Student: The target is bacterial Recombinase A: MAAPAVPQRRPVRDTARTWSLSSLAGRLTEVSDSGAAPSLTAAAALILQAQQRGEPAAWIGFGNSIFFPPDFAEWGIDLDALPVIRVPDAPAASRAADQLLRSGAFGLVVLDLKSQAQMHLAVQSRLAALARKHHAALLCLTRKRRGTPSLGPLVALHGEGRISRTAFSRFDWEIRMVKDKRGAPGWSHTESCRGTDGLC

The starting minibinder is: MVKLAVFVTEEGEVYGLKYRKKATEPAMELAENEDFEVSLGNVIIDPGVEFEIEEFETEEELEEFAEENGIDYSDSDDDDD

Tutor: Every structure and effect on binding here comes from computation, not experiment.

Student: What's the likely effect of mutating the binder's phenylalanine 36 to tyrosine?

Tutor: Likely no real change. In a loop, Phe36 rests against the target's Ile85, Val87, Ala92, Arg95 and Ala96. Tyrosine keeps Val87 and Ala92, loses the others and reaches Pro88, so this mostly nonpolar patch seems to tolerate some rearrangement. The starting sequence remains the working design.

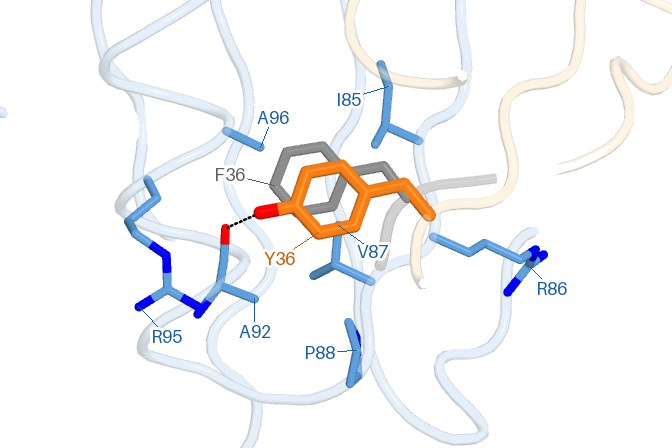
Phenylalanine 36 to tyrosine near Val87, Pro88 and Ala92, with the old side chain gray, the new one orange and target residues blue. In every panel, a dashed line is a polar contact in that particular model; a bond that most other predictions lack is treated as absent in the text.

Student: What's the binding outcome of leucine 40 to glutamate?

Tutor: A large predicted reduction. Leu40, on the binder's interface strand, lies against the target's Pro83, while the mutant has no reliable docking position. A charge probably suits that nonpolar contact poorly.

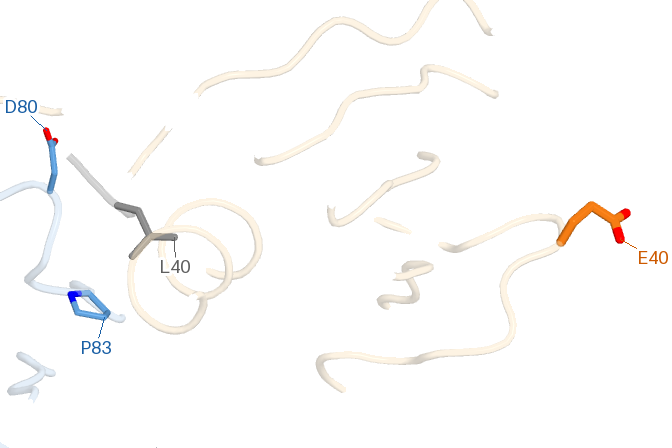
Leucine 40 to glutamate, overlaid on the earlier pose near the target's Asp80 and Pro83.

Student: How should alanine 27 to lysine, leucine 30 to phenylalanine and phenylalanine 36 to leucine together rank against the working design?

Tutor: Far below it in predicted binding. In the binder's helix, Ala27 touches the target's Pro83, and Leu30 nestles among its Ile85, Ala96, Gln99 and Leu100. The mutant cannot be placed confidently. Crowding is plausible, but no single mutation can be blamed.

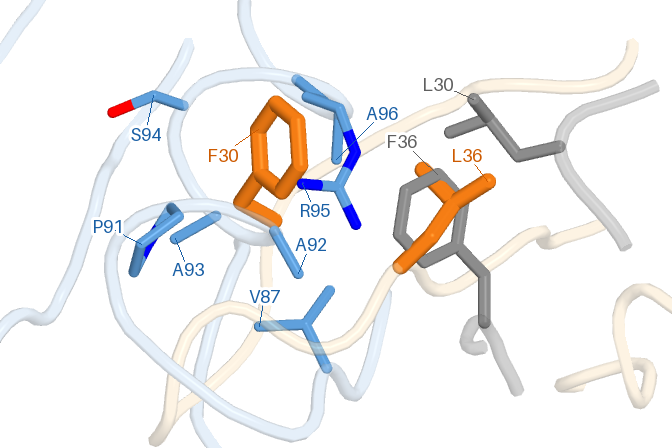
Phenylalanine 36 to leucine and leucine 30 to phenylalanine, overlaid on the earlier pose near the target's Val87, Ala92 and Ala96.

Student: True or false: glutamate 54 to tyrosine would cost some binding.

Tutor: False; predicted binding is retained. Neither side chain at this strand position makes a lasting contact with the target.

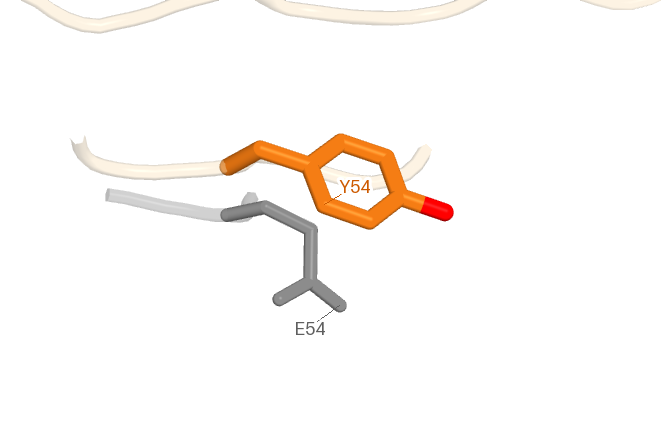
Glutamate 54 to tyrosine, with no target residue close enough to draw.

Student: What's the likely effect of valine 38 to alanine?

Tutor: Likely a loss in binding. Val38 presses on the target's Ile85 from the interface strand, and with alanine the pose becomes uncertain. Valine's branching probably helps both to fill that space and to favor a strand.

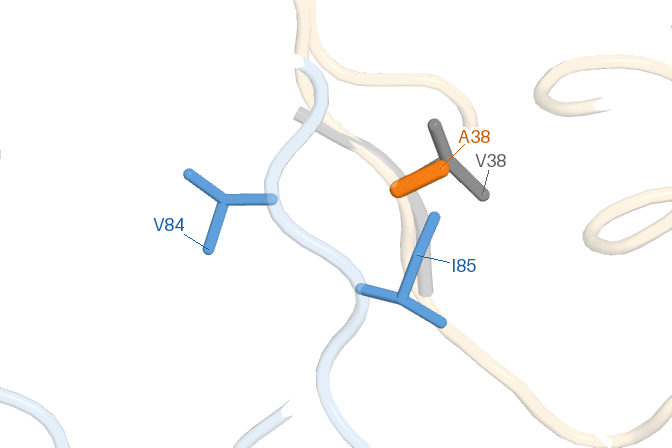
Valine 38 to alanine beside the target's Val84 and Ile85.

Student: What comes of leucine 30 to threonine?

Tutor: No meaningful shift is predicted. The shorter threonine still reaches the target's Ile85 and Ala96 but gives up Gln99 and Leu100, suggesting those two contacts are dispensable.

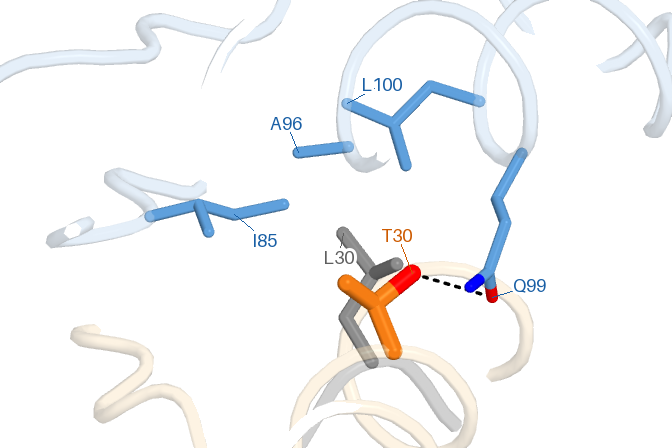
Leucine 30 to threonine near the target's Ile85, Ala96, Gln99 and Leu100.

Student: Where does a mutant with leucine 30 to glutamine, phenylalanine 36 to tyrosine and leucine 40 to alanine rank?

Tutor: Far below the working design in predicted binding, with no dependable pose. Tyr36 was tolerated alone, so suspicion falls on the polar Gln30, the shortened reach toward the target's Pro83, or the combination.

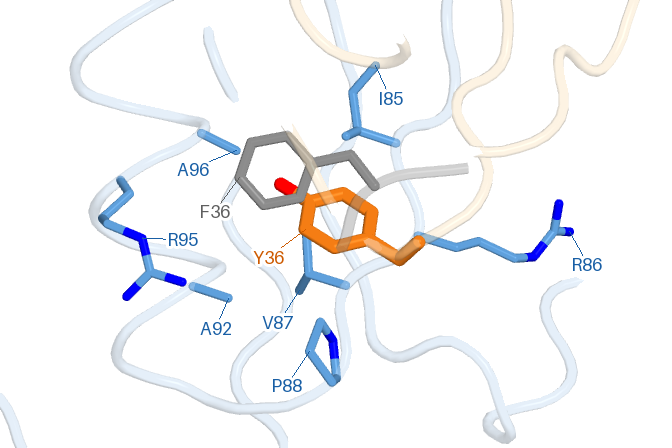
Phenylalanine 36 to tyrosine, overlaid on the earlier pose near the target's Val87, Pro88 and Ala92.

Student: True or false: leucine 30 to arginine, phenylalanine 36 to methionine and glutamate 37 to leucine would cost binding.

Tutor: True; the predicted loss is large, and the docking is unresolved. Arginine brings charge into a mostly nonpolar site, while Leu37 cannot form the strand residue Glu37's salt bridge with the target's Arg86. Their effects cannot be separated from Met36's.

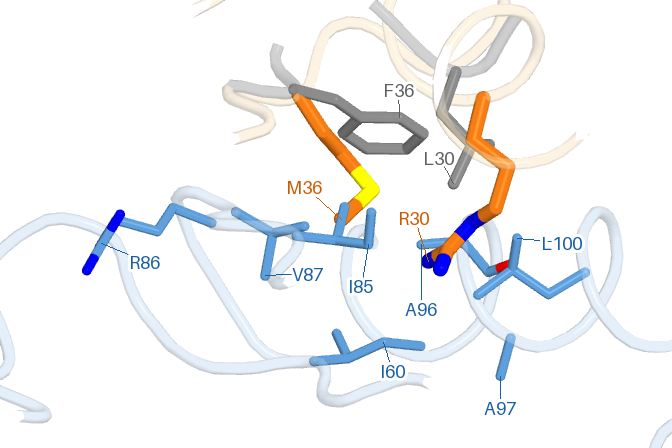
Phenylalanine 36 to methionine and leucine 30 to arginine, overlaid on the earlier pose near the target's Ile85, Val87 and Leu100.

Student: What's the likely effect of proline 26 to phenylalanine, aspartate 35 to glutamate and leucine 40 to asparagine?

Tutor: Likely a large loss in binding. Originally, Pro26 in the helix meets the target's Ser103 and Phe106, and Asp35 in the loop touches its Pro88 and pairs with its Arg95. No trustworthy pose emerges for the mutant. Another polar residue at 40 is suspect, though not isolated.

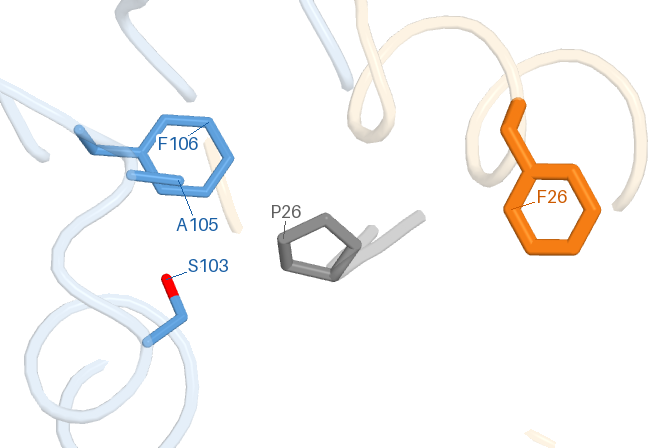
Proline 26 to phenylalanine, overlaid on the earlier pose near the target's Ser103, Ala105 and Phe106.

Student: What's the binding outcome of asparagine 33 to aspartate?

Tutor: A predicted improvement. Asn33, in the loop, has no stable partner, whereas aspartate forms a salt bridge with the target's Arg95. It adds a complementary charge at almost the same size, which likely explains the gain. This becomes the working design.

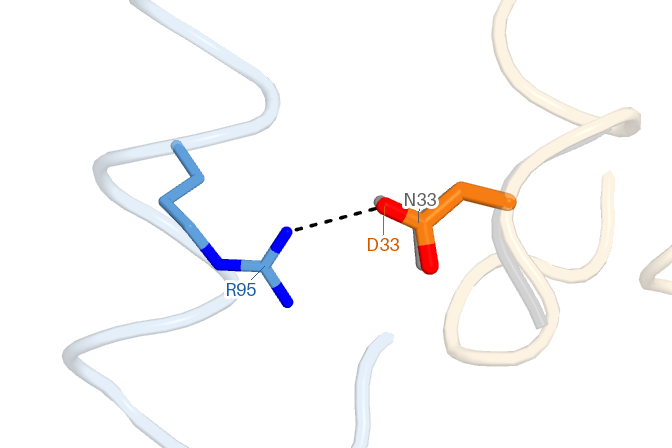
Asparagine 33 to aspartate beside the target's Arg95.

Student: How do lysine 21 to isoleucine, leucine 30 to methionine and glutamate 37 to leucine rank together?

Tutor: Level with the working design in predicted binding. The loop's Lys21 only grazes the target's Asp78 and Ala81, and isoleucine settles against Ala81. Met30 keeps all of leucine's partners. Leu37 preserves the backbone hydrogen bond to the target's Arg86, which needs no particular side chain. These mutations are not kept.

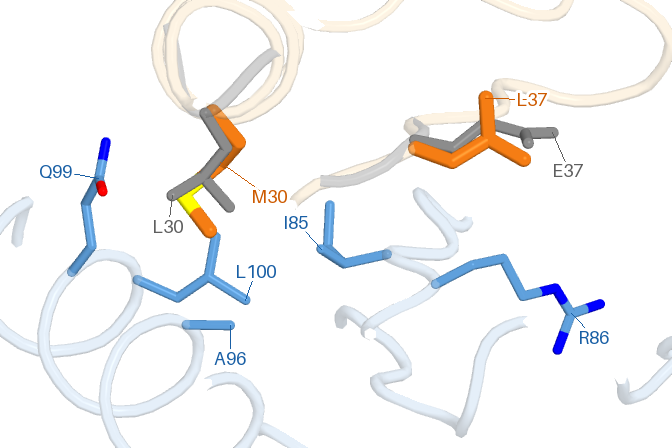
Leucine 30 to methionine and glutamate 37 to leucine near the target's Ile85, Arg86 and Leu100.

Student: True or false: serine 76 to alanine would cost binding.

Tutor: False; binding is expected to hold steady. Either residue in the binder's tail merely brushes the target's Asp80.

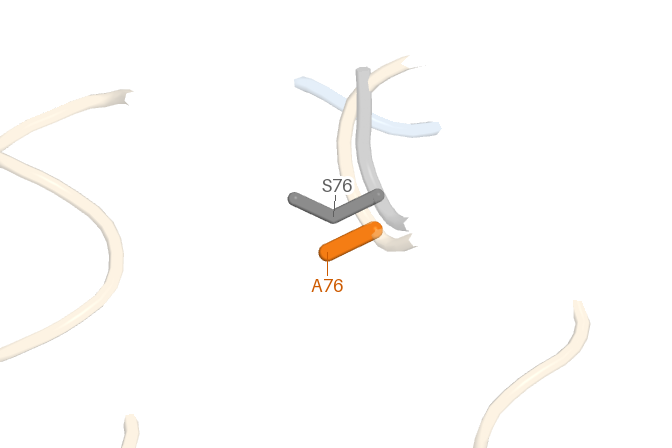
Serine 76 to alanine, with no target residue close enough to draw.

Student: What's the likely effect of leucine 40 to methionine?

Tutor: Likely a gain in binding. The longer, still nonpolar side chain keeps the target's Pro83 and adds its Ala81. The binder's Leu17 and Lys18 now meet the target's Asp80, Lys18 with a backbone hydrogen bond, while the binder's Asp79 no longer sits near that like charge. Any of these may help. Met40 joins Asp33 in the working design.

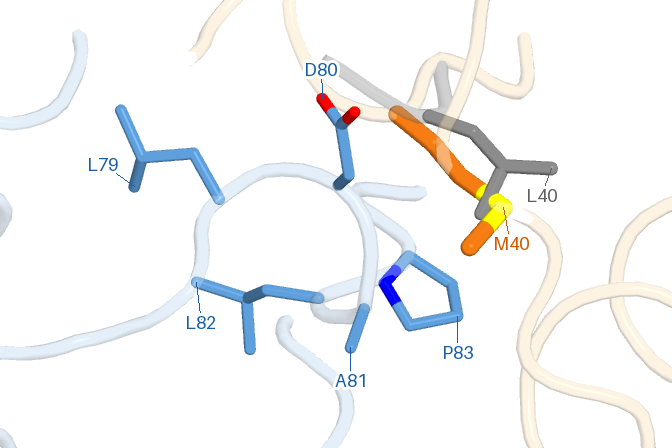
Leucine 40 to methionine near the target's Asp80, Ala81 and Pro83.

Student: What comes of serine 39 to threonine?

Tutor: No meaningful shift in predicted binding. The strand's backbone hydrogen bond to the target's Val84 survives. The binder's Glu37 loses its salt bridge with the target's Arg86, apparently at little cost. Serine stays.

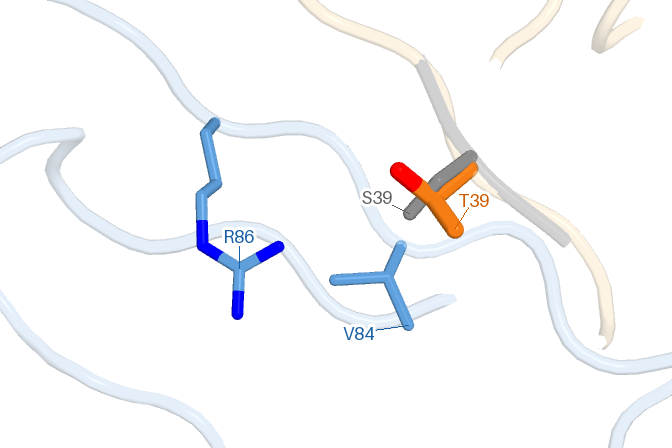
Serine 39 to threonine near the target's Val84 and Arg86.

Student: How should phenylalanine 36 to methionine, glutamate 37 to serine and methionine 40 to phenylalanine rank together?

Tutor: Above the working design in predicted binding. Met36 keeps phenylalanine's partners, Ser37 retains only the backbone bond to the target's Arg86, and Phe40 touches its Pro83 but not Ala81. The pose shifts: the binder's Leu17 and Lys18 leave the target's Asp80, while its helix gains contacts with the target's Ala96 and Phe106 and a backbone hydrogen bond from Pro26 to Gln99. A better seated helix may explain the gain, though no mutation earns individual credit. All three are carried forward.

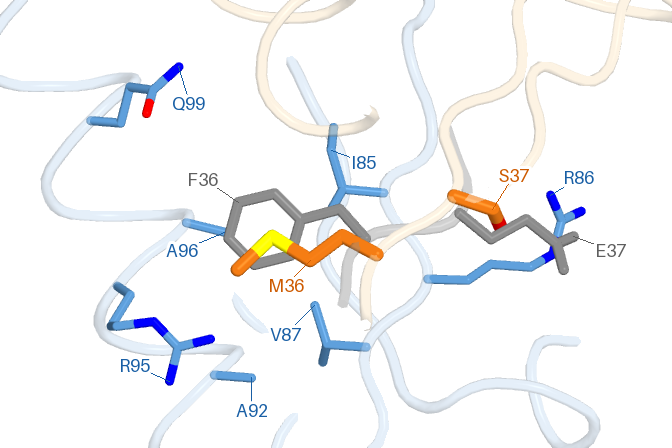
Phenylalanine 36 to methionine and glutamate 37 to serine near the target's Ile85, Arg86, Val87 and Arg95.

Student: True or false: aspartate 35 to glutamate, serine 39 to threonine and aspartate 78 to threonine would cost binding.

Tutor: True; binding is predicted to fall. Yet Glu35 adds a salt bridge with the target's Arg95, Thr39 keeps serine's bonds, and Thr78 in the tail replaces a like-charge encounter with the target's own Asp78 with a hydrogen bond. The binder's Pro26 gains the target's Phe106 but loses its bond to Gln99. The contacts don't clearly explain the drop.

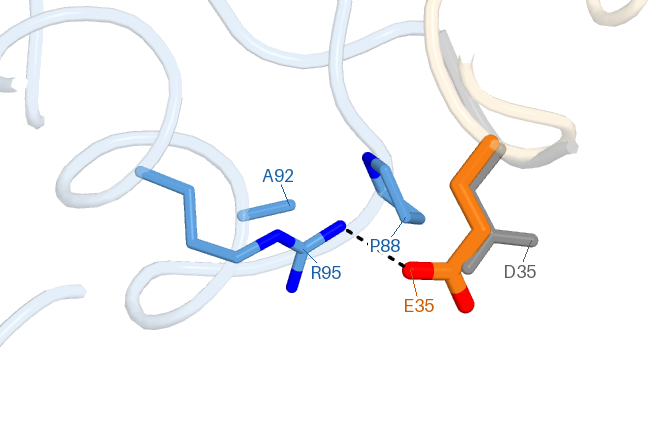
Aspartate 35 to glutamate near the target's Pro88, Ala92 and Arg95.

Student: What's the likely effect of alanine 23 to isoleucine, aspartate 33 to lysine and serine 39 to asparagine?

Tutor: Likely a large loss in binding. In the helix, Ile23 keeps the target's Pro56 but trades Ala105 and Phe106 for Ala81 and Pro83. Lys33 gives up the salt bridge to the target's Arg95, although the binder's Glu34 forms one. Asn39 loses the hydrogen bond to the target's Arg86, and the Pro26 bond to Gln99 goes too. Reversed charge and a displaced helix could both contribute.

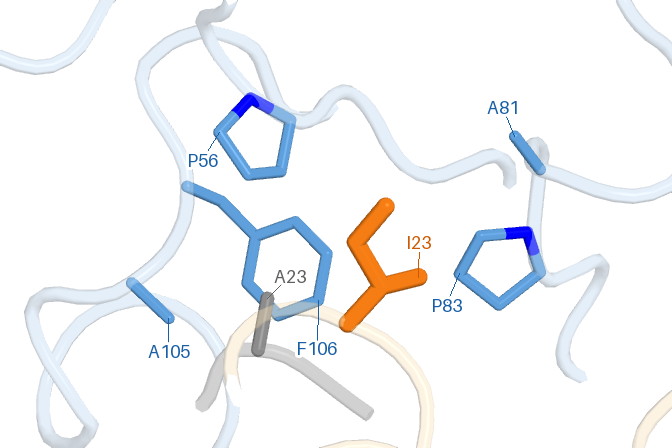
Alanine 23 to isoleucine near the target's Pro56, Ala81, Pro83, Ala105 and Phe106.

Student: Which design is best overall?

Tutor: The one carrying Asp33, Met36, Ser37 and Phe40, confidently modelled and predicted to bind far better than the start: MVKLAVFVTEEGEVYGLKYRKKATEPAMELAEDEDMSVSFGNVIIDPGVEFEIEEFETEEELEEFAEENGIDYSDSDDDDD

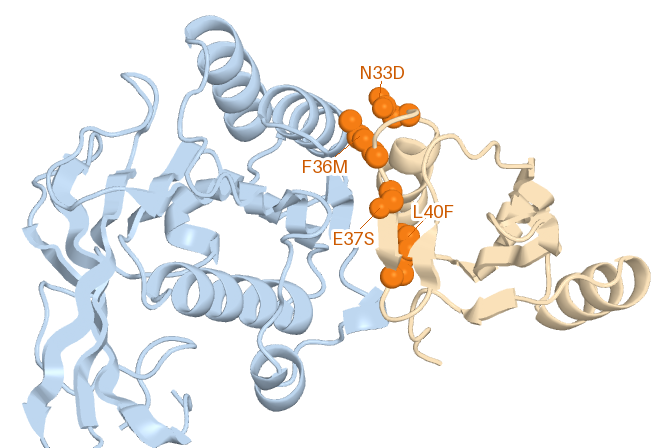
The final complex, with the target pale blue, the binder pale orange and side chains that differ from the start as orange spheres.

Student: So what does this target want from a binder?

Tutor: The predictions favor a strand whose backbone, at binder positions 37 and 39, pairs with the target's Arg86 and Val84; a charge at 37 appears optional. They favor valine at 38 against the target's Ile85, a large nonpolar residue at 40 against its Pro83, methionine or an aromatic at 36 by its Val87 and Ala92, and aspartate at 33 facing its Arg95.

The favored helix keeps compact Ala23, Pro26 and Ala27, with leucine at 30, where methionine and threonine are tolerated. The predictions argue against shrinking 38 or charging 40. Less certainly, since these came only in combinations, they disfavor small or polar residues at 40, lysine at 33, bulkier residues at 23, 26 and 27, and arginine, glutamine or phenylalanine at 30.